Editing a minibinder against a Rieske domain-containing protein

The binder covered a patch of loops, strands and a short helical stretch on a Rieske domain-containing protein from Actinomycetes. This surface offered a tryptophan, prolines, several acidic side chains and backbone groups available for hydrogen bonding. Nothing was measured in a lab: both structures and outcomes were computed predictions.

Target sequence: MIQLCPIADLTPGAVTRIARPDVPVPLALVKVGERVFCVDDTCSHETASLSDGWLDGHEIECPLHESRFDLRTGRPDCPPARRPIRTHVVQVVDGMVCVEEASLALTAETAR

Starting minibinder, 75 residues: GRRYLIRYKVDEDSKGNQWLQMQIMYYDENGELKVVRPKSYPHPGNLVFPLKNLKDKSEEEIKEIVEEIVKELLQ

Here is the predicted structure of the unmutated complex.
């Protein structure tokens, strides 16, 4: 398990970016209600950061191309983004948002 | 200066927490749209400010709050 951040650091409506050497890819964390969602921070269509984007409920919009992704599934809602983004199951342990290291492993499909 | 484009909205959750969500954008010298990451704000370009009583304010009052925040962030 990798500890990402305290859950108390997650502000409603904000997209929190995690980018550091022990995390293989930049991650975006969002708290909606009592649930924490974790996705890859890099938009699947472009190299833009979703943490620069726009949050609307469970949807995050890429900042420059208006592509939207469902935080629950990673699925895109509109052109031009046709490929999903990876989602990661997270747990809250002793007030810390944690993710399994194996979930973050790069594959040929995700490394592109 | 530079001419900035500001996107903003007031949002709330079922617990009554309210926040102002903002993006500050501009077109660079090549005509490409960019998102500002303010130096005084520790997070990326998705800007969020938890504030109280936002839904009780007029659109003009919200705009004044936004303009003040932008001024402070871009100093």
């Amino acid at each position: 398990m990798i500890q990402l951040c305290p859950i108390a650091d997650l502000t409603p409506g904000a997209v929190t970016r995690i980018a550091r050497p022990d995390v293989p890819v930049p991650l975006a964390l969002v708290k909606v209600g009592e649930r924490v969602f974790c996705v890859d921070d890099t938009c699947s269509h472009e190299t833009a950061s979703l943490s620069d984007g726009w949050l609307d409920g469970h949807e995050i919009e890429c900042p420059l191309h208006e592509s939207r992704f469902d935080l629950r599934t990673g699925r895109p809602d509109c052109p031009p983004a046709r490929r999903p983004i990876r989602t990661h199951v997270v747990q809250v342990v002793d007030g810390m948002v944690c993710v399994e290291e194996a979930s973050l492993a790069l594959t040929a499909e995700t490394a592109r | 200066g530079r001419r900035y484009l500001i996107r903003y909205k007031v949002d709330e959750d079922s617990k009554g927490n309210q926040w102002l969500q903002m993006q500050i954008m501009y077109y660079d010298e090549n005509g490409e749209l960019k998102v500002v990451r303010p130096k005084s704000y520790p997070h990326p370009g998705n800007l969020v400010f938890p504030l109280k009583n936002l839904k009780d304010k007029s659109e003009e009052e919200i705009k004044e709050i936004v303009e003040e925040i932008v001024k402070e962030l871009l100093q």

The binder faced the patch with its strands and connecting loops. Each trial made one edit to the best design so far, called the reference, and was compared with it.

Trial 1 was W19H, on the binder's second strand, where the tryptophan lay against target P12 and G13. The variant was predicted to lose a great deal of affinity. It could not be placed reliably on the target, so its contacts were unknown. Histidine is smaller and more polar, and probably could not cover this loop as the broad indole ring had.

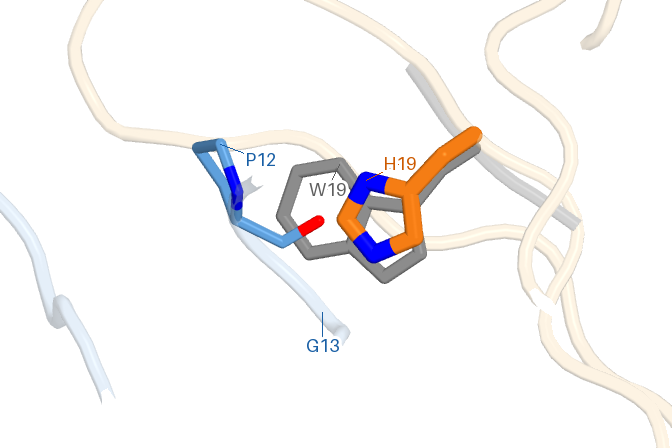
W19H beside target P12 and G13, with the old side chain in gray, the new one in orange and target residues in blue. These views use one predicted model apiece and draw its polar contacts as dashes; only those that persist from model to model count as bonds in the text.

Trial 2, R7W, changed a first-strand arginine that rested on target W54 and formed a salt bridge with target E61. The predicted effect on binding was strongly unfavorable, and no dependable arrangement of the complex emerged. Arginine offers both a long packing surface and a positive tip, and aromatic bulk apparently could not replace that combination.

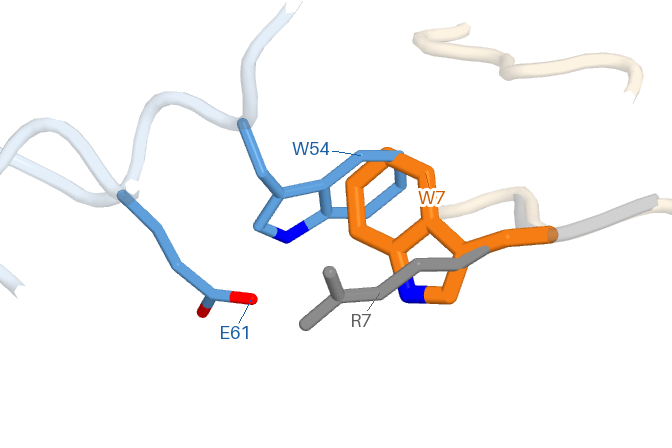
R7W laid onto the earlier design's pose, with target W54 and E61.

Trial 3 was R7V, replacing the same partner of target W54 and E61 with a small residue well suited to strands. Predicted affinity was sharply reduced. Again the binder's placement was uncertain, but valine presumably lacked both the reach and the charge for this site.

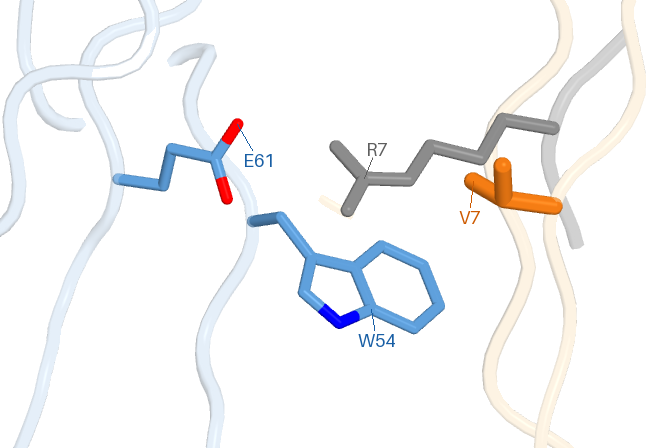
R7V with target W54 and E61.

Trial 4, R37K, altered a binder loop residue that made a salt bridge with target D52. The variant seemed, in the prediction, to bind about as strongly as the reference, and was not kept. Lysine preserved the bridge, suggesting that either positive side chain could serve.

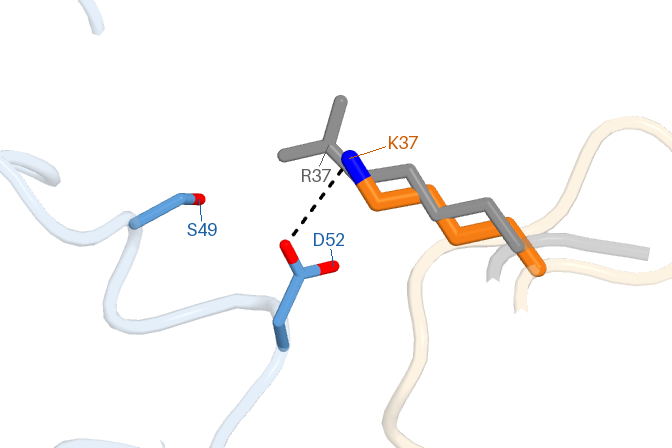
R37K with target S49 and D52.

Trial 5 was M25R, at a second-strand position with no consistent target contact. Predicted recognition of the target was far better, and this variant became the reference. The arginine formed a hydrogen bond to the backbone of target P63. Its long side chain ends in donors that methionine lacks, so it likely added an anchor at an unused position.

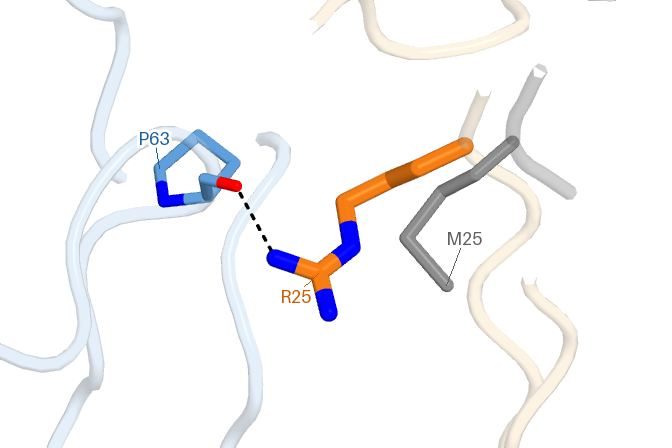
M25R with target P63.

Trial 6, N17I, changed a second-strand asparagine that sat against target P12 in the new reference. The edit was predicted to disfavor complex formation. Isoleucine made no lasting target contact, so its branched shape may have fitted the proline less well despite being more hydrophobic.

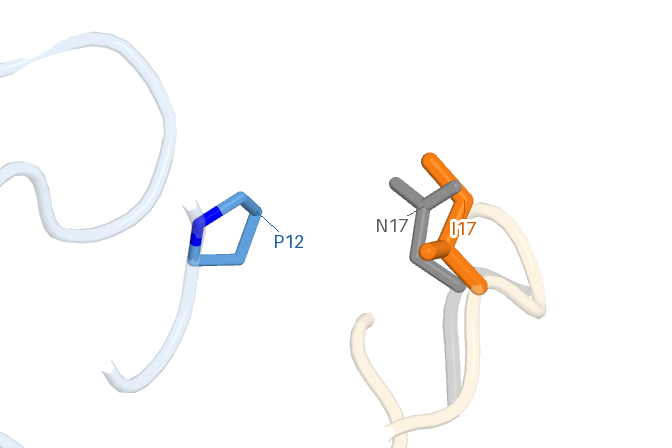
N17I with target P12.

Trial 7 was Q21I. This second-strand glutamine touched target W54 and L55 and hydrogen bonded to the L55 backbone. The variant suffered a large loss of predicted affinity. Isoleucine touched target G13 and W54 but could not make the hydrogen bond. Two salt bridges also disappeared, binder K9 to target D56 and binder K15 to target E34, while new contacts formed around target T11 and P12. The glutamine's amide probably helped hold the sheet in position.

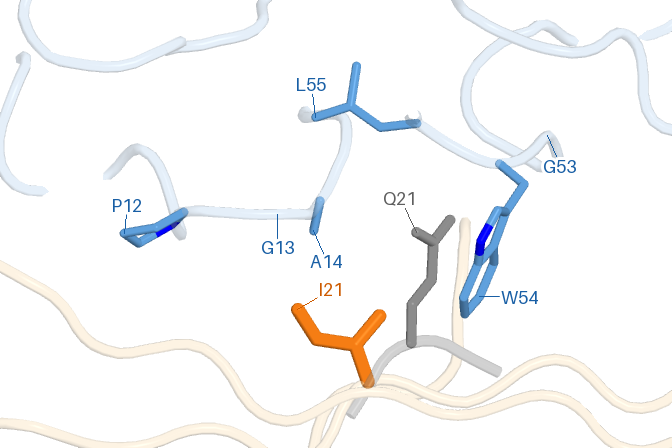
Q21I among target P12, G13, A14, G53, W54 and L55.

Trial 8, Q23M, changed the next glutamine along that strand, which touched target W54 and hydrogen bonded to the backbone of target D52. The computed effect on binding was favorable, and the reference now carried M25R/Q23M. Methionine gave up the hydrogen bond and settled against target G53, W54 and P63. A flexible, nonpolar chain likely suited the space between the tryptophan and proline rings better than an amide did.

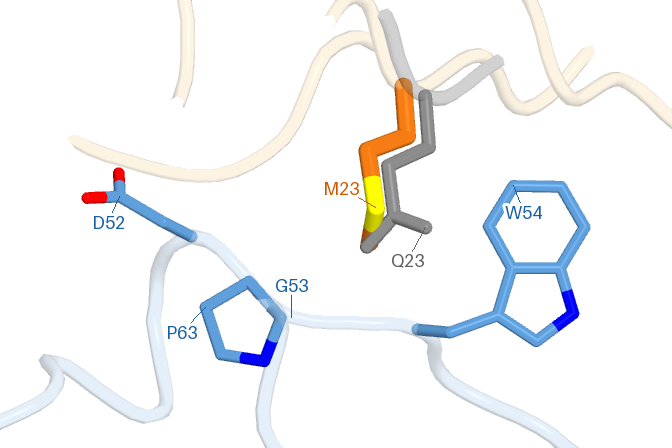
Q23M with target D52, G53, W54 and P63.

Trial 9 was E64K, a charge reversal on the binder's helix, at a residue with no regular target contact. Predicted affinity was essentially unchanged, and the reference stayed. Lysine found no partner either, consistent with a position outside the interface.

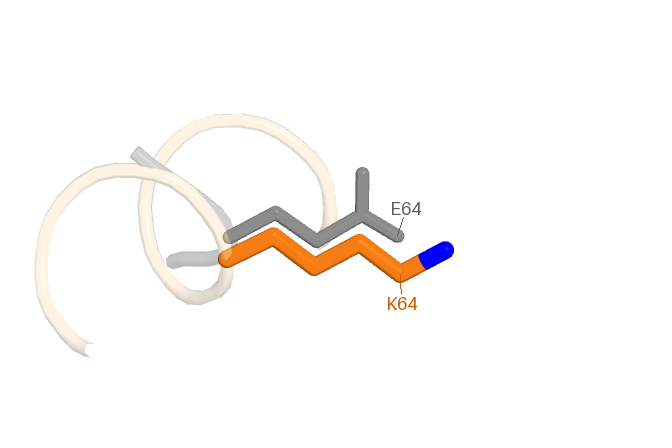
E64K, with no target residue close enough to be drawn.

Trial 10, D13F, replaced a first-strand aspartate that only grazed target P12. The variant was predicted to bind less strongly than the reference. Phenylalanine lay against target P12 and G13, but binder N17 lost its contact with P12, and binder W19 exchanged target G13 for T11. The new ring may have competed with residues already covering that loop.

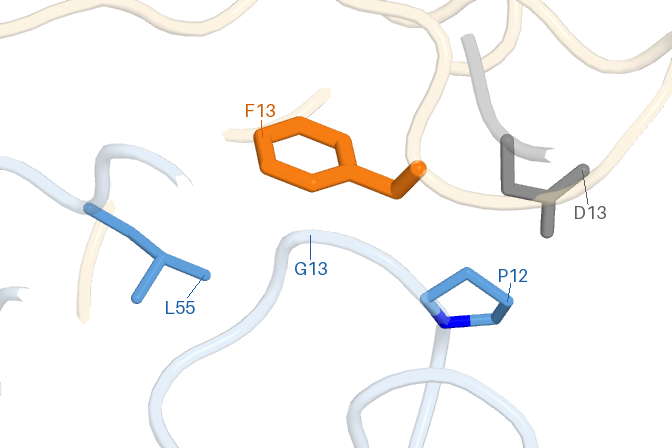
D13F with target P12, G13 and L55.

Trial 11 was P44V, at a loop proline whose backbone hydrogen bonded to the backbone of target R17. Modelled recognition of the target was poorer. Valine instead touched target S51. Binder G45 and N46 gained hydrogen bonds to target D52 and G53 respectively, while N46 lost its bond to target G13 and its packing against A14. Binder N17 also left target P12. Proline's rigidity probably held the loop in a more useful shape.

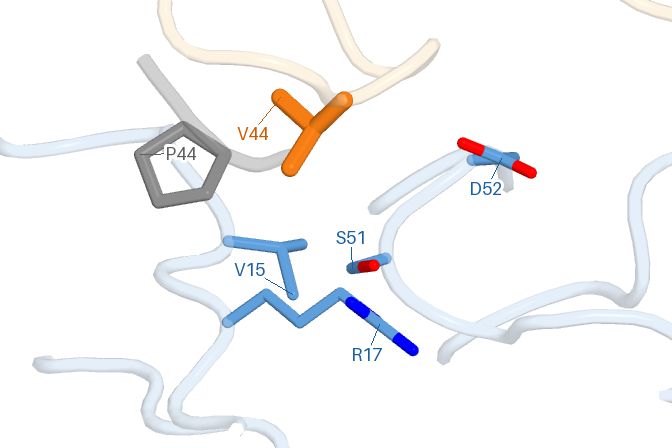
P44V with target V15, R17, S51 and D52, the old binder laid onto the new pose.

Trial 12, W19Y, returned to the tryptophan covering target P12 and G13. Relative to the reference, the edit was predicted to disfavor complex formation strongly. Tyrosine kept only the P12 contact. Binder N17 came away from target P12 and binder Q21 from target W54, although binder G45 and N46 gained contacts. Together with the histidine result, this suggested that a single ring was too small here.

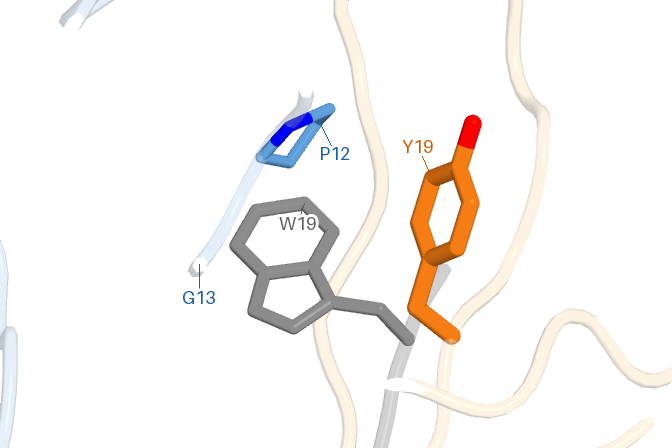
W19Y with target P12 and G13.

Trial 13 repeated R37K on the M25R/Q23M reference, where the arginine still paired with target D52. The variant kept roughly the same predicted affinity and was not carried forward. Lysine retained the salt bridge and also leaned against D52, while binder V35 lost contact with that residue. Charge again seemed to matter more than exact shape.

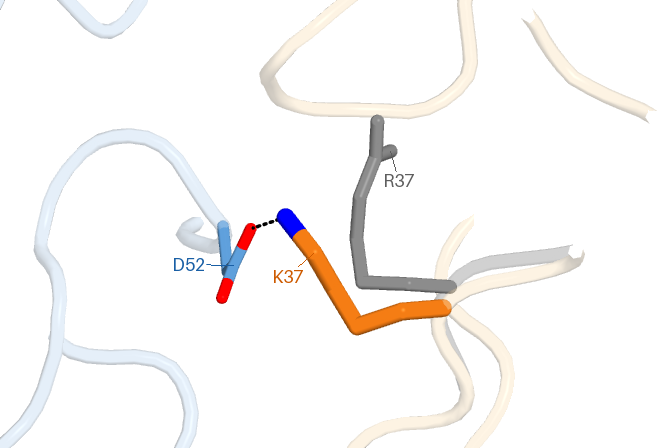
R37K with target D52.

Trial 14 was M22V, at a second-strand residue that only brushed target W54. The prediction showed no appreciable effect on binding, so the reference stood. Valine's contact was just as marginal. Side chains alternate faces along a strand, so this one probably pointed away from the face used by binder Q21 and M23.

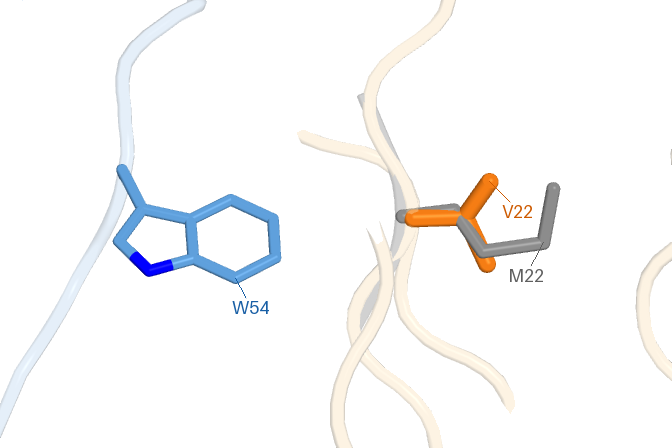
M22V with target W54.

Trial 15, R7I, revisited the arginine that lay on target W54 and paired with E61, close to the like charge of target R68. Computed affinity was greatly reduced. Isoleucine still touched W54, but the salt bridge was gone, and binder M23 and R25 both lost their contacts with target P63, among other shifts. As with tryptophan and valine, losing the charge pair apparently outweighed any relief from repulsion.

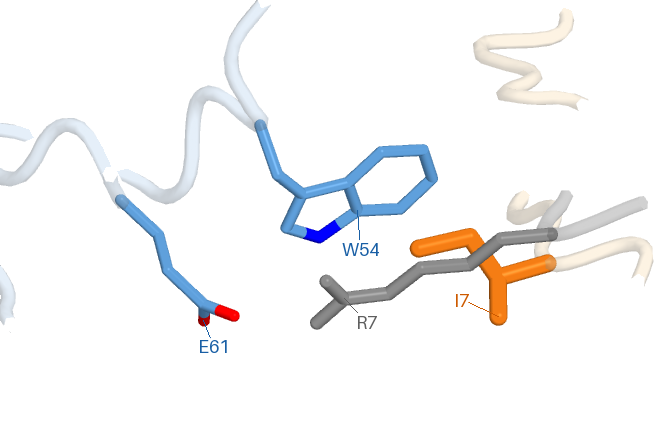
R7I with target W54 and E61.

Trial 16 was Y8Q, at a first-strand tyrosine with only a glancing contact to target W54. The variant was expected from the prediction to bind less strongly than the reference. Glutamine hardly reached W54 either, so direct contacts did not explain the result. Elsewhere, the loop holding binder P44 and N46 traded hydrogen bonds to target R17 and G13 for others to D52 and G53. The tyrosine may have supported the binder's own fold.

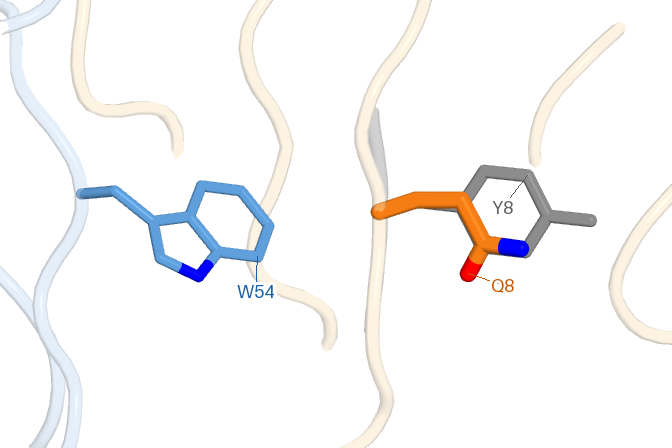
Y8Q with target W54.

Trial 17, K9L, changed a first-strand lysine that touched target W54, hydrogen bonded to the L55 backbone and formed a salt bridge with D56. Predicted recognition of the target was intact but no better, and the edit was not kept. Leucine retained only the W54 contact. Packing may have been this position's main contribution, or leucine's hydrophobicity may have offset the lost polar contacts.

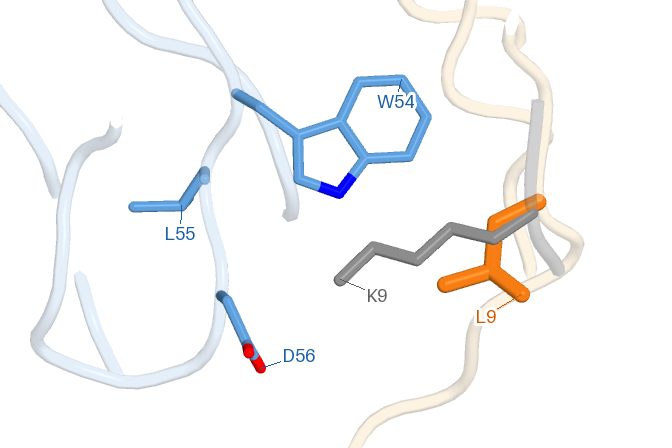
K9L with target W54, L55 and D56.

The best design overall was M25R/Q23M, with a confidently modelled interface and far better predicted binding than the start.

Final sequence: GRRYLIRYKVDEDSKGNQWLQMMIRYYDENGELKVVRPKSYPHPGNLVFPLKNLKDKSEEEIKEIVEEIVKELLQ

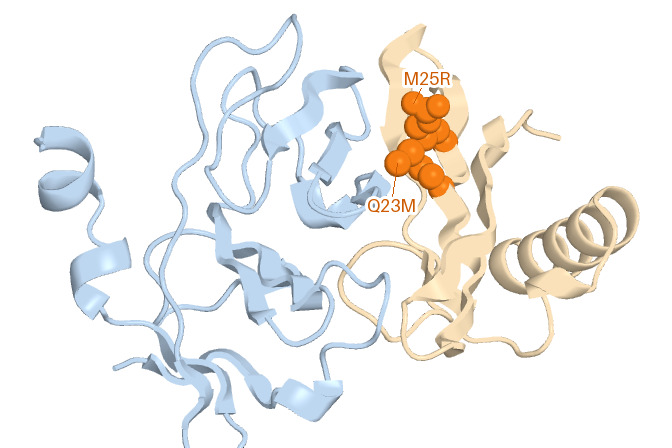
The final complex, with the target in pale blue, the binder in pale orange and the side chains changed by M25R/Q23M as orange spheres.

The predictions favored a binder that surrounded target W54 and secured that packing with well-placed polar contacts. On the binder, that meant arginine at position 7 to span target W54 and E61, glutamine at 21 to bond to the target L55 backbone, a flexible nonpolar methionine at 23, and arginine at 25 to reach the target P63 backbone. The target's P12 and G13 loop was best covered by a full tryptophan at binder position 19, with N17 alongside. Binder P44 and Y8 were also preferred, possibly for holding the shape.

There was more freedom at binder position 37, which took either arginine or lysine, at 9, which took lysine or leucine, and at the peripheral positions 22 and 64. The predictions argued against hydrophobic replacements for binder R7, N17 or Q21, smaller rings at 19, and an added aromatic ring at 13, where new contacts came at the expense of existing ones.